The target is Ribonuclease P protein component 4 from Candidatus Woesearchaeota archaeon: MPKTYNKKPIQQQKIAEKRIKFLFQHAKEMFREDSRISDKYINMARRIAMKYKIRIPSSLKKRFCKNCHKYLVPGVNCRVRIHKHRLIYYCFGCKHYMRHPVK

The binder is a nanobody, numbered here sequentially from its first residue: QVQLVETGGGLVQPGGSLRLSCTASGFTVIDYDMTWYRQAPGKQRELVAVIIDFWDTHNYTDSVRGRFTISRDNTKNMVYLQMNSLKPEDTAVYYCNVDDDDSWGQGTQVTVSS

Modelled complex:
Amino acid sequence: MPKTYNKKPIQQQKIAEKRIKFLFQHAKEMFREDSRISDKYINMARRIAMKYKIRIPSSLKKRFCKNCHKYLVPGVNCRVRIHKHRLIYYCFGCKHYMRHPVK
Amino acid sequence: QVQLVETGGGLVQPGGSLRLSCTASGFTVIDYDMTWYRQAPGKQRELVAVIIDFWDTHNYTDSVRGRFTISRDNTKNMVYLQMNSLKPEDTAVYYCNVDDDDSWGQGTQVTVSS
Repeated sequence: MPKTYNKKPIQQQKIAEKRIKFLFQHAKEMFREDSRISDKYINMARRIAMKYKIRIPSSLKKRFCKNCHKYLVPGVNCRVRIHKHRLIYYCFGCKHYMRHPVK
Repeated sequence: QVQLVETGGGLVQPGGSLRLSCTASGFTVIDYDMTWYRQAPGKQRELVAVIIDFWDTHNYTDSVRGRFTISRDNTKNMVYLQMNSLKPEDTAVYYCNVDDDDSWGQGTQVTVSS
């Protein structure tokens, strides 16, 4: 293994994690202006996460549809319900249910 | 460090009202999903209410829908649970929580009895 191989992936992952967080923040800020721009930021964040093998935190996974990858805003393009021991997101665009465990 | 402090619990008669408060430090409540949970003795903790991110969208478990209201004051970094038309089955310790952290406060006891 190259001497610096492990250091480069760790440093690159930290930078990529910050970029992912910024992209989610920008998606939130742009939604009322143009939701398609928000969706583009989500797709950029997803590509970065796949490239650097970063697991997107559960809090950020709730911000987009796992099926169609649209940025989700409850009450606008999705709905949220509490059912038994789960948070249920239903995407209006692609009719996909996302089920998140609760604490 | 994330800290959550619940206050406002007490003893009330059925049909009464209480307002619970959650003081948060170490993070900004507008940026996260904030939740209220409750746990009665001998029962599993259950999710009661959620307020979603800065969109301020909220939802409730069926047993409290129409009676409880979650809200927040972003300038004070606080979350509230207004509980109206209280019933004996609402008796529990109530906890607030933040989505990104597993820290819990001490909770606040709500007791509804004659």

Every structure and every binding change described below was computed: a structure prediction model judged how well each interface held together, and nothing was measured in the lab.

## Mutant 1: D100T

D100T, a single replacement in CDR3, increased the predicted affinity over the starting design. D100 had hydrogen-bonded to the target's S59, while T100 only grazed that serine. Elsewhere, the binder's D53 no longer rested against the target's R63. The contacts therefore became sparser and do not explain the gain. One inference is that D100 sat in a run of aspartates, D99 to D102, and that removing one negative charge eased the repulsion among them. T100 was carried forward, and this mutant became the running best.

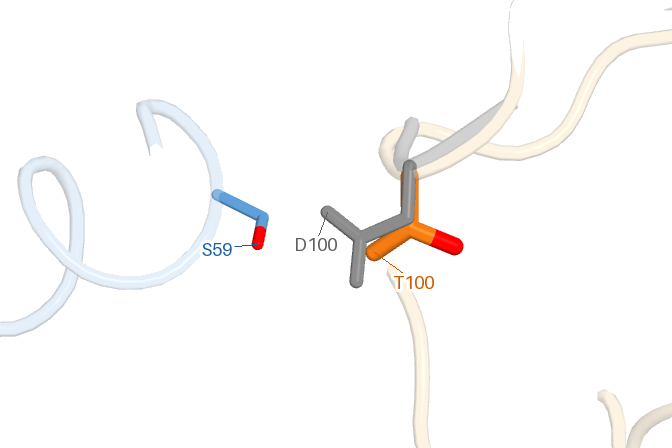
Close-up of D100T, with the old side chain in gray, the new one in orange and the target's S59 in blue. Dashes in these pictures mark polar contacts in a single prediction; the text goes by what most predictions agree on, which may be fewer bonds.

## Mutant 2: D53G and D99Y

With D53G in CDR2 and D99Y in CDR3, predicted affinity decreased sharply against the running best. D53 had formed a salt bridge with the target's K28; G53 offered only a hydrogen bond from its backbone to R63. D99 had paired with K62 and lain against S59. Y99 turned instead to the target's R86, L87, H100 and V102, and its side chain hydrogen-bonded to the backbone of L87 and H100. The whole binder shifted, and its Y37 lost its contacts with V102 and K103. The likely reason is the loss of two negative charges that had faced basic target residues, though the pair cannot be separated. The running best stood.

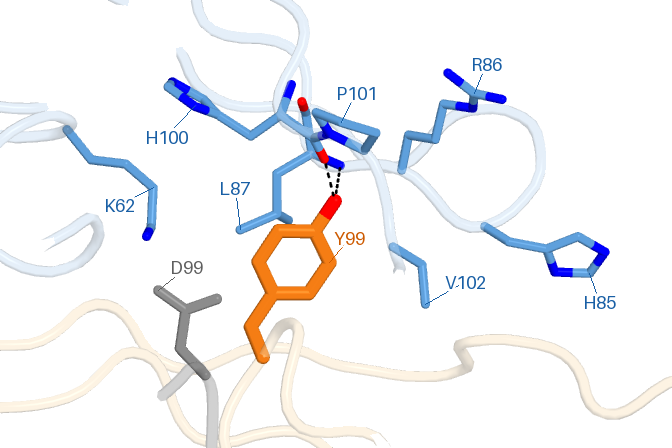
Close-up of D99Y, with the old binder laid onto the new pose, near the target's K62, L87, H100 and V102.

## Mutant 3: I52L and W55V

I52L and W55V, both in CDR2, together brought a large decrease in predicted affinity. The binder's I52 had rested against the target's P74, and L52 kept that contact while reaching V80 as well. W55 had covered K28, F31 and V73, whereas V55 made only slight contact with V73 and P74. The binder's N59 gained a contact with I82, which did not make up the difference. Valine is much smaller than tryptophan and has no aromatic ring, so the lost coverage probably accounts for much of the drop, although I52L was not tested alone. Neither replacement was kept.

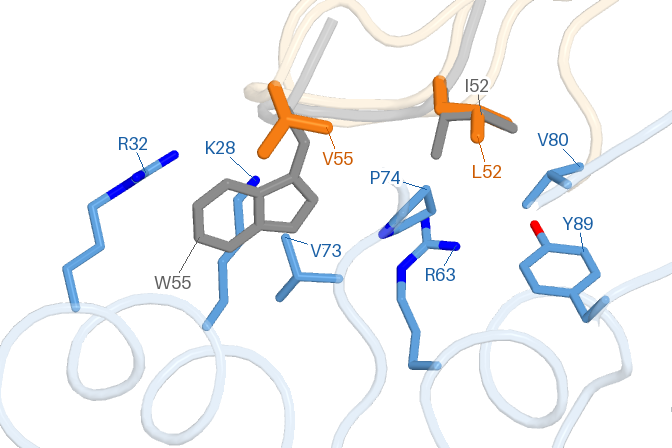
Close-up of I52L and W55V, near the target's K28, V73, P74 and V80.

## Mutant 4: V50K and T57R

V50K and T57R put two positive charges into CDR2, and predicted affinity fell by a large margin. In the running best, V50 lay against the target's I82, while the T57 side chain touched P74 and hydrogen-bonded to its backbone. For the mutant the model could not settle on a reliable placement, so its new contacts cannot be read. A plausible reason is charge: lysine replaced a nonpolar side chain that faced a nonpolar one, and this face of the target is already rich in lysine and arginine. The running best was unchanged.

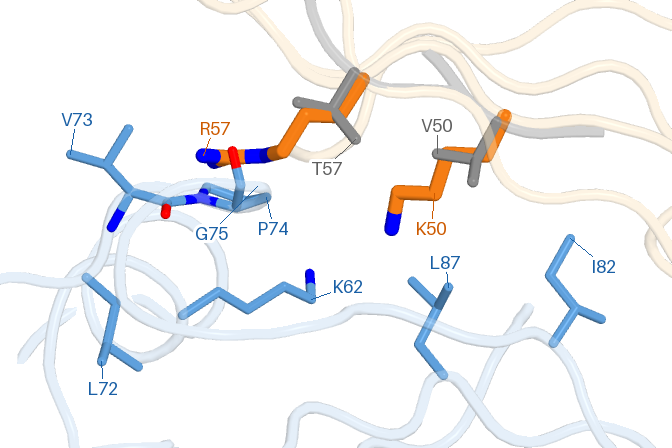
Close-up of V50K and T57R, with the mutant laid onto the earlier design's pose, near the target's V73, P74 and I82.

## Mutant 5: I52L and T57G

I52L, this time joined by T57G, also in CDR2, greatly decreased predicted affinity. L52 stayed against the target's P74, as I52 had. T57 had touched P74 and hydrogen-bonded to its backbone; G57 made no lasting contact with the target. Some contacts were gained, as the binder's D33 formed a salt bridge with K62 and F54 reached P74, but W55 lost K28. Glycine has no side chain with which to replace threonine's contacts, which may explain part of the loss. I52L had now been tried in two pairs and never alone, so its own effect remained unknown. Both replacements were dropped.

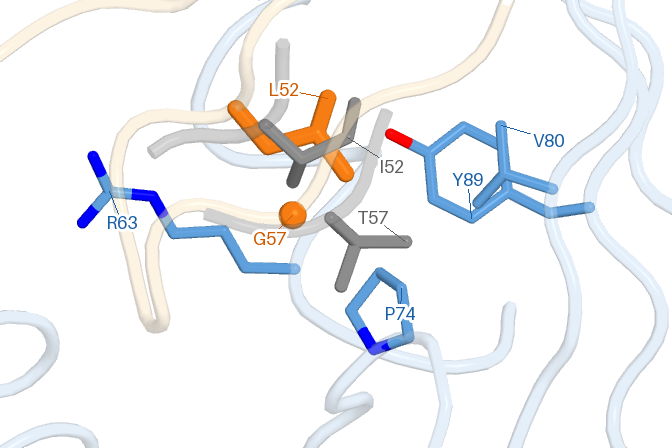
Close-up of I52L and T57G, near the target's P74 and V80.

## Mutant 6: D99Q and T100Q

D99Q and T100Q, neighbors in CDR3, produced a steep drop in predicted affinity. The D99 salt bridge with the target's K62 disappeared, and Q99 made only glancing contacts with K62, L87, V102 and K103. Q100, by contrast, sat more firmly against S59 than T100 had. The binder's D53 gained a contact with R63, while N97 lost its packing against K103. Glutamine is polar but uncharged, so it cannot form a salt bridge with a lysine, and that is the likelier source of the loss. The running best kept D99 and T100.

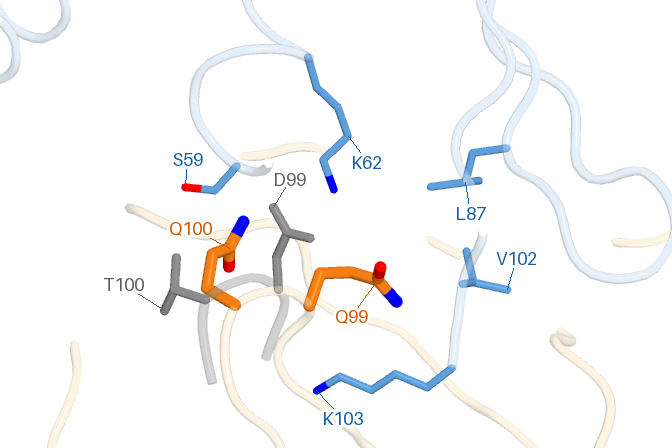
Close-up of D99Q and T100Q, near the target's S59, K62, L87 and K103.

## Mutant 7: D33N and D101G

D33N in CDR1 and D101G in CDR3 led to a far lower predicted affinity. D33 had formed a salt bridge with the target's R63, and D101 had hydrogen-bonded to K103 through its backbone. The mutant's predicted placement was too uncertain to show what replaced them. Asparagine is close to aspartate in size but carries no charge, so the loss of attraction to R63 is a reasonable inference. How much D101G contributed cannot be told. Neither replacement went forward.

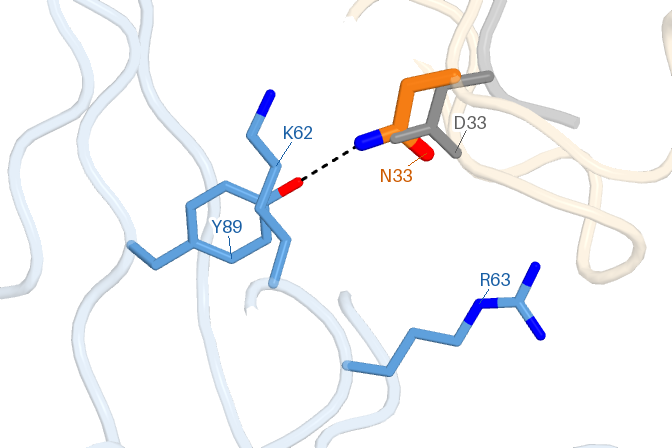
Close-up of D33N, near the target's K62, R63 and Y89.

## Mutant 8: V98A and D102V

For V98A and D102V, both in CDR3, predicted affinity decreased, though less severely than in the mutants just before. A98 kept the backbone hydrogen bond to the target's K103 that V98 had made. D102 had held K103 in a salt bridge; V102 met the same lysine only through a backbone hydrogen bond, and the binder's D101 lost its own. New contacts appeared elsewhere: D33 with K62, the backbone of R45 with H85, and V50 with L87. Since valine has no charge to offer a lysine, the lost salt bridge is the likelier cause, with some doubt left by the pairing. The running best stayed in place.

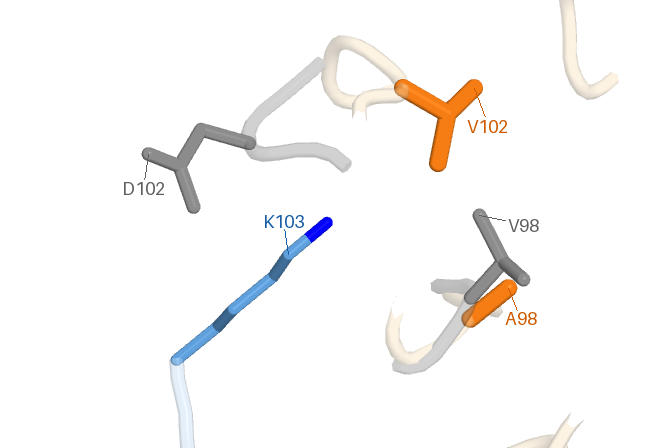
Close-up of V98A and D102V, near the target's K103.

## Mutant 9: N97P

N97P, a single replacement in CDR3, decreased predicted affinity. N97 had both rested against the target's K103 and hydrogen-bonded to it. P97 kept the packing but not the hydrogen bond. The binder's D53 gained a contact with R63, and D99 lost its contact with S59. Proline's side chain has no polar group, so the missing hydrogen bond is a sensible explanation, and here no second replacement clouds the result. N97 was retained.

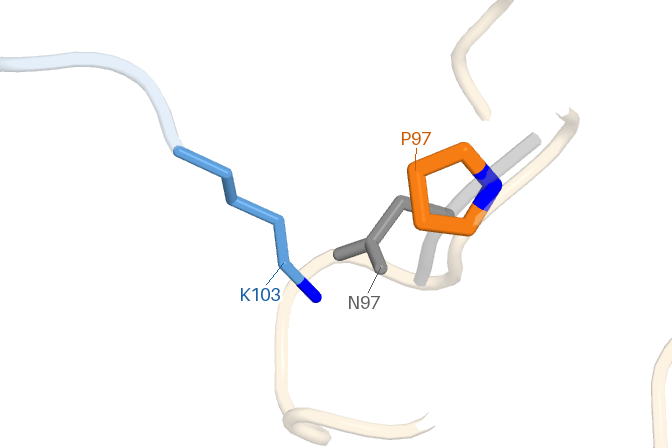
Close-up of N97P, near the target's K103.

## Mutant 10: W55Y and D99M

W55Y in CDR2 and D99M in CDR3 were tested together, and predicted affinity decreased greatly. W55 had spanned the target's K28, F31 and V73; Y55 held only V73. D99 had paired with K62 and touched S59, while M99 moved to L87 and hydrogen-bonded to K103 through its backbone. The binder's N97 also lost its packing against K103. Methionine is uncharged and cannot replace the salt bridge, and tyrosine, though aromatic, is smaller than tryptophan. Either change could have caused the drop. Both were set aside.

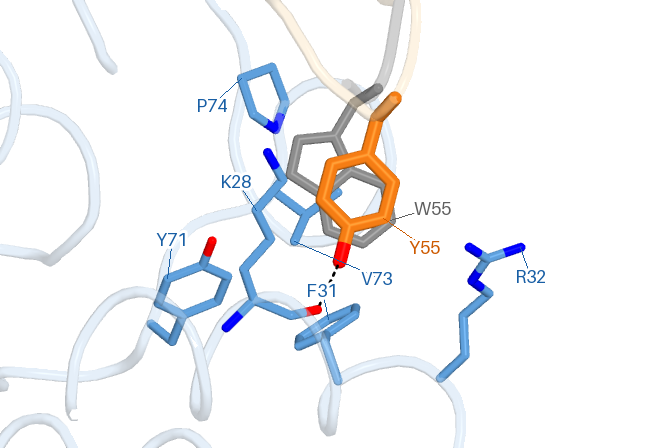
Close-up of W55Y, near the target's K28, F31, Y71 and V73.

## Mutant 11: N59R and D101V

N59R in CDR2 and D101V in CDR3 cut predicted affinity substantially, even though the replaced residues held their places. R59 kept the side-chain hydrogen bond to the backbone of the target's V80 and added packing against V80 and I82. V101 kept the backbone hydrogen bond to K103. The losses came nearby: the binder's W55 left K28, and T57 gave up its hydrogen bond to the backbone of P74, while D53 gained a contact with R63. Together the replacements made the binder more positive against a basic surface, which may have weakened the attraction. The running best did not change.

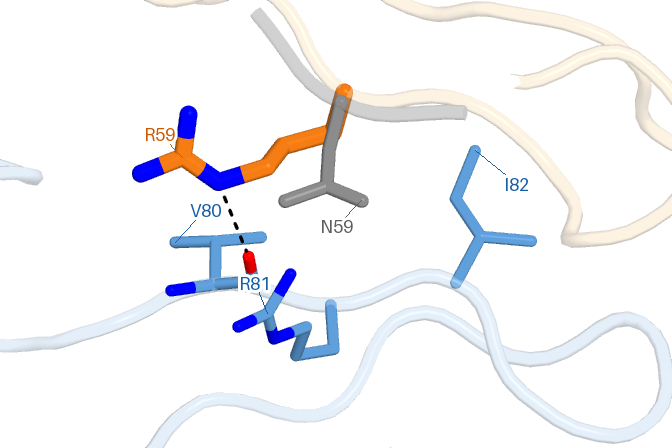
Close-up of N59R, near the target's V80, R81 and I82.

## Mutant 12: F54Y and T57A

F54Y and T57A, both in CDR2, increased predicted affinity. Y54 stayed against the target's K28, as F54 had. A57 still touched P74 but lost the hydrogen bond that T57 had made to its backbone. These contacts do not explain the gain, and the pair leaves open which replacement mattered. What can be said is that tyrosine kept the aromatic ring beside K28, and that alanine, unlike the glycine tried earlier, still had a small side chain to meet the proline. Both were carried forward with T100, giving a new running best.

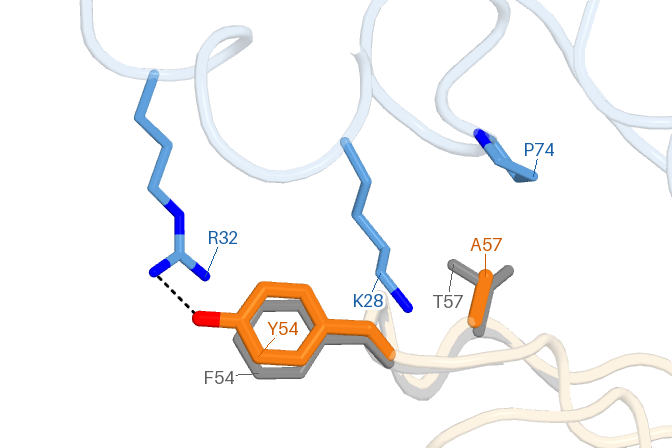
Close-up of F54Y and T57A, near the target's K28, R32 and P74.

## Mutant 13: D53N and D99N

D53N in CDR2 and D99N in CDR3 caused a large decrease in predicted affinity. In the new running best, D53 formed salt bridges with the target's K28 and R63, and D99 formed one with K62 while resting against S59. No dependable arrangement was predicted for the mutant, so its contacts cannot be compared. Asparagine nearly matches aspartate in size, which makes the missing negative charges the most likely reason. Which of the two mattered more is unresolved. Both aspartates stayed.

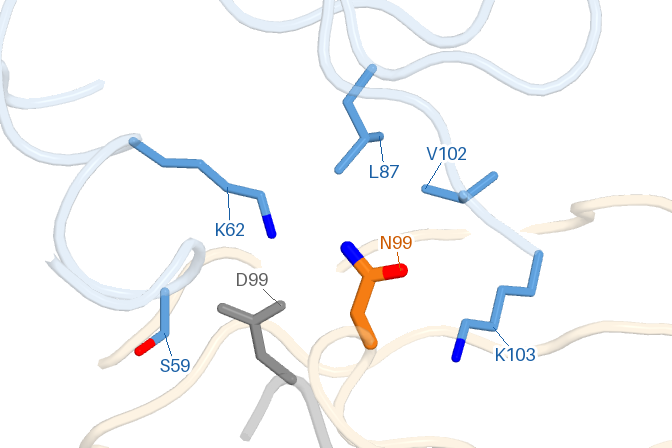
Close-up of D99N, near the target's S59, K62, L87 and K103.

## Mutant 14: D31E and D33E

D31E and D33E, both in CDR1, kept the negative charges but lengthened the side chains, and predicted affinity dropped heavily. D31 had formed a salt bridge with the target's K28; E31 merely brushed R63. D33 had paired with R63, whereas E33 paired with K62, packed against it and hydrogen-bonded to Y89. The binder's D99 gained packing against K62, and Y37 lost its packing against K103. Charge alone was evidently not enough here: the longer side chains seem to have paired with the wrong partners or with none. The running best held.

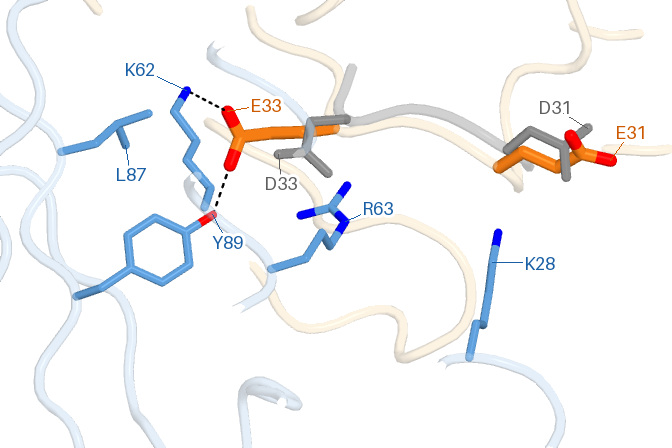
Close-up of D31E and D33E, near the target's K28, K62, R63 and Y89.

## Mutant 15: D33I and D99P

D33I in CDR1 and D99P in CDR3 made predicted affinity much lower. They replaced the aspartates that had paired with the target's R63 and K62 respectively. The model gave no trustworthy position for the altered binder, so nothing can be said of new contacts. Isoleucine and proline are both nonpolar and cannot form salt bridges, which probably explains the loss, without dividing it between them. Neither was adopted.

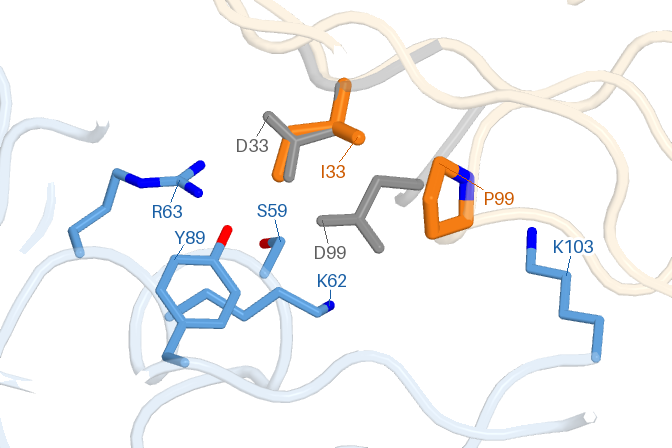
Close-up of D33I and D99P, with the mutant laid onto the earlier design's pose, near the target's S59, K62 and R63.

## Mutant 16: D33T and Y54F

D33T in CDR1 was combined with Y54F in CDR2, which restored the starting residue at position 54, and predicted affinity decreased strongly. T33 lost the salt bridge with the target's R63 and only skimmed Y89. F54 rested against K28 just as Y54 had. Threonine is uncharged, so the contacts point to D33T as the main cause, but a cost from Y54F cannot be excluded. The running best kept D33 and Y54.

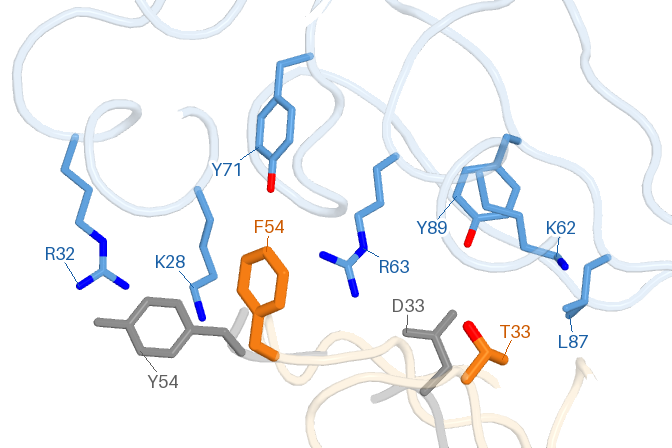
Close-up of D33T and Y54F, near the target's K28, R63 and Y89.

## The best design overall

The best design was mutant 12, which carries D100T, F54Y and T57A. Its predicted affinity was far higher than that of the starting nanobody: QVQLVETGGGLVQPGGSLRLSCTASGFTVIDYDMTWYRQAPGKQRELVAVIIDYWDAHNYTDSVRGRFTISRDNTKNMVYLQMNSLKPEDTAVYYCNVDTDDSWGQGTQVTVSS

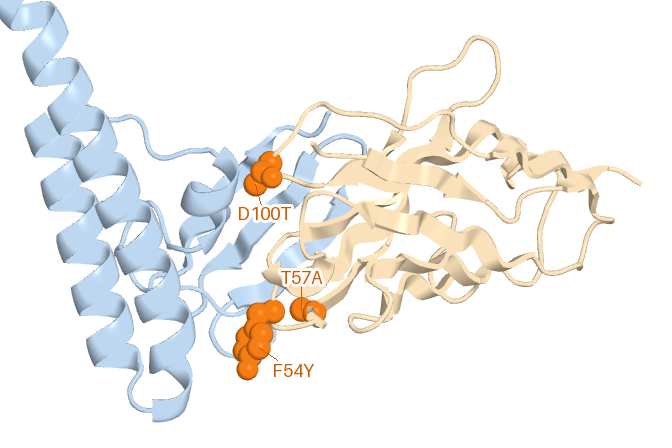
The whole final complex, with the target in pale blue, the binder in pale orange and the side chains that differ from the start as orange spheres.

## What this target wants from a binder

The target offers a basic surface beside a nonpolar patch, and the predictions favor a binder that answers both.

For the basic surface, they favor aspartates at binder positions 31, 33, 53, 99 and 102, facing the target's K28, R63, K62 and K103. Every replacement tried at these positions lowered predicted affinity, including glutamate at 31 and 33, so length appears to matter as well as charge. All of these were tested in pairs, so the share owed to each residue is uncertain. More negative charge is not always better, since D100T helped on its own.

For the nonpolar patch, they favor a broad aromatic side chain at W55, against K28, F31 and V73; valine and tyrosine there both came with large losses, again in pairs. An aromatic residue at 54 suits K28, and tyrosine was part of the best design. At 57, small alanine against P74 appeared in a gain, while glycine and arginine appeared in losses.

At 97, asparagine is favored for its hydrogen bond to K103, and proline alone was worse.

The predictions advise against uncharged replacements for the pairing aspartates, and against added positive charge at 50, 57 or 59, though those last three were never tested singly. I52L remains unresolved.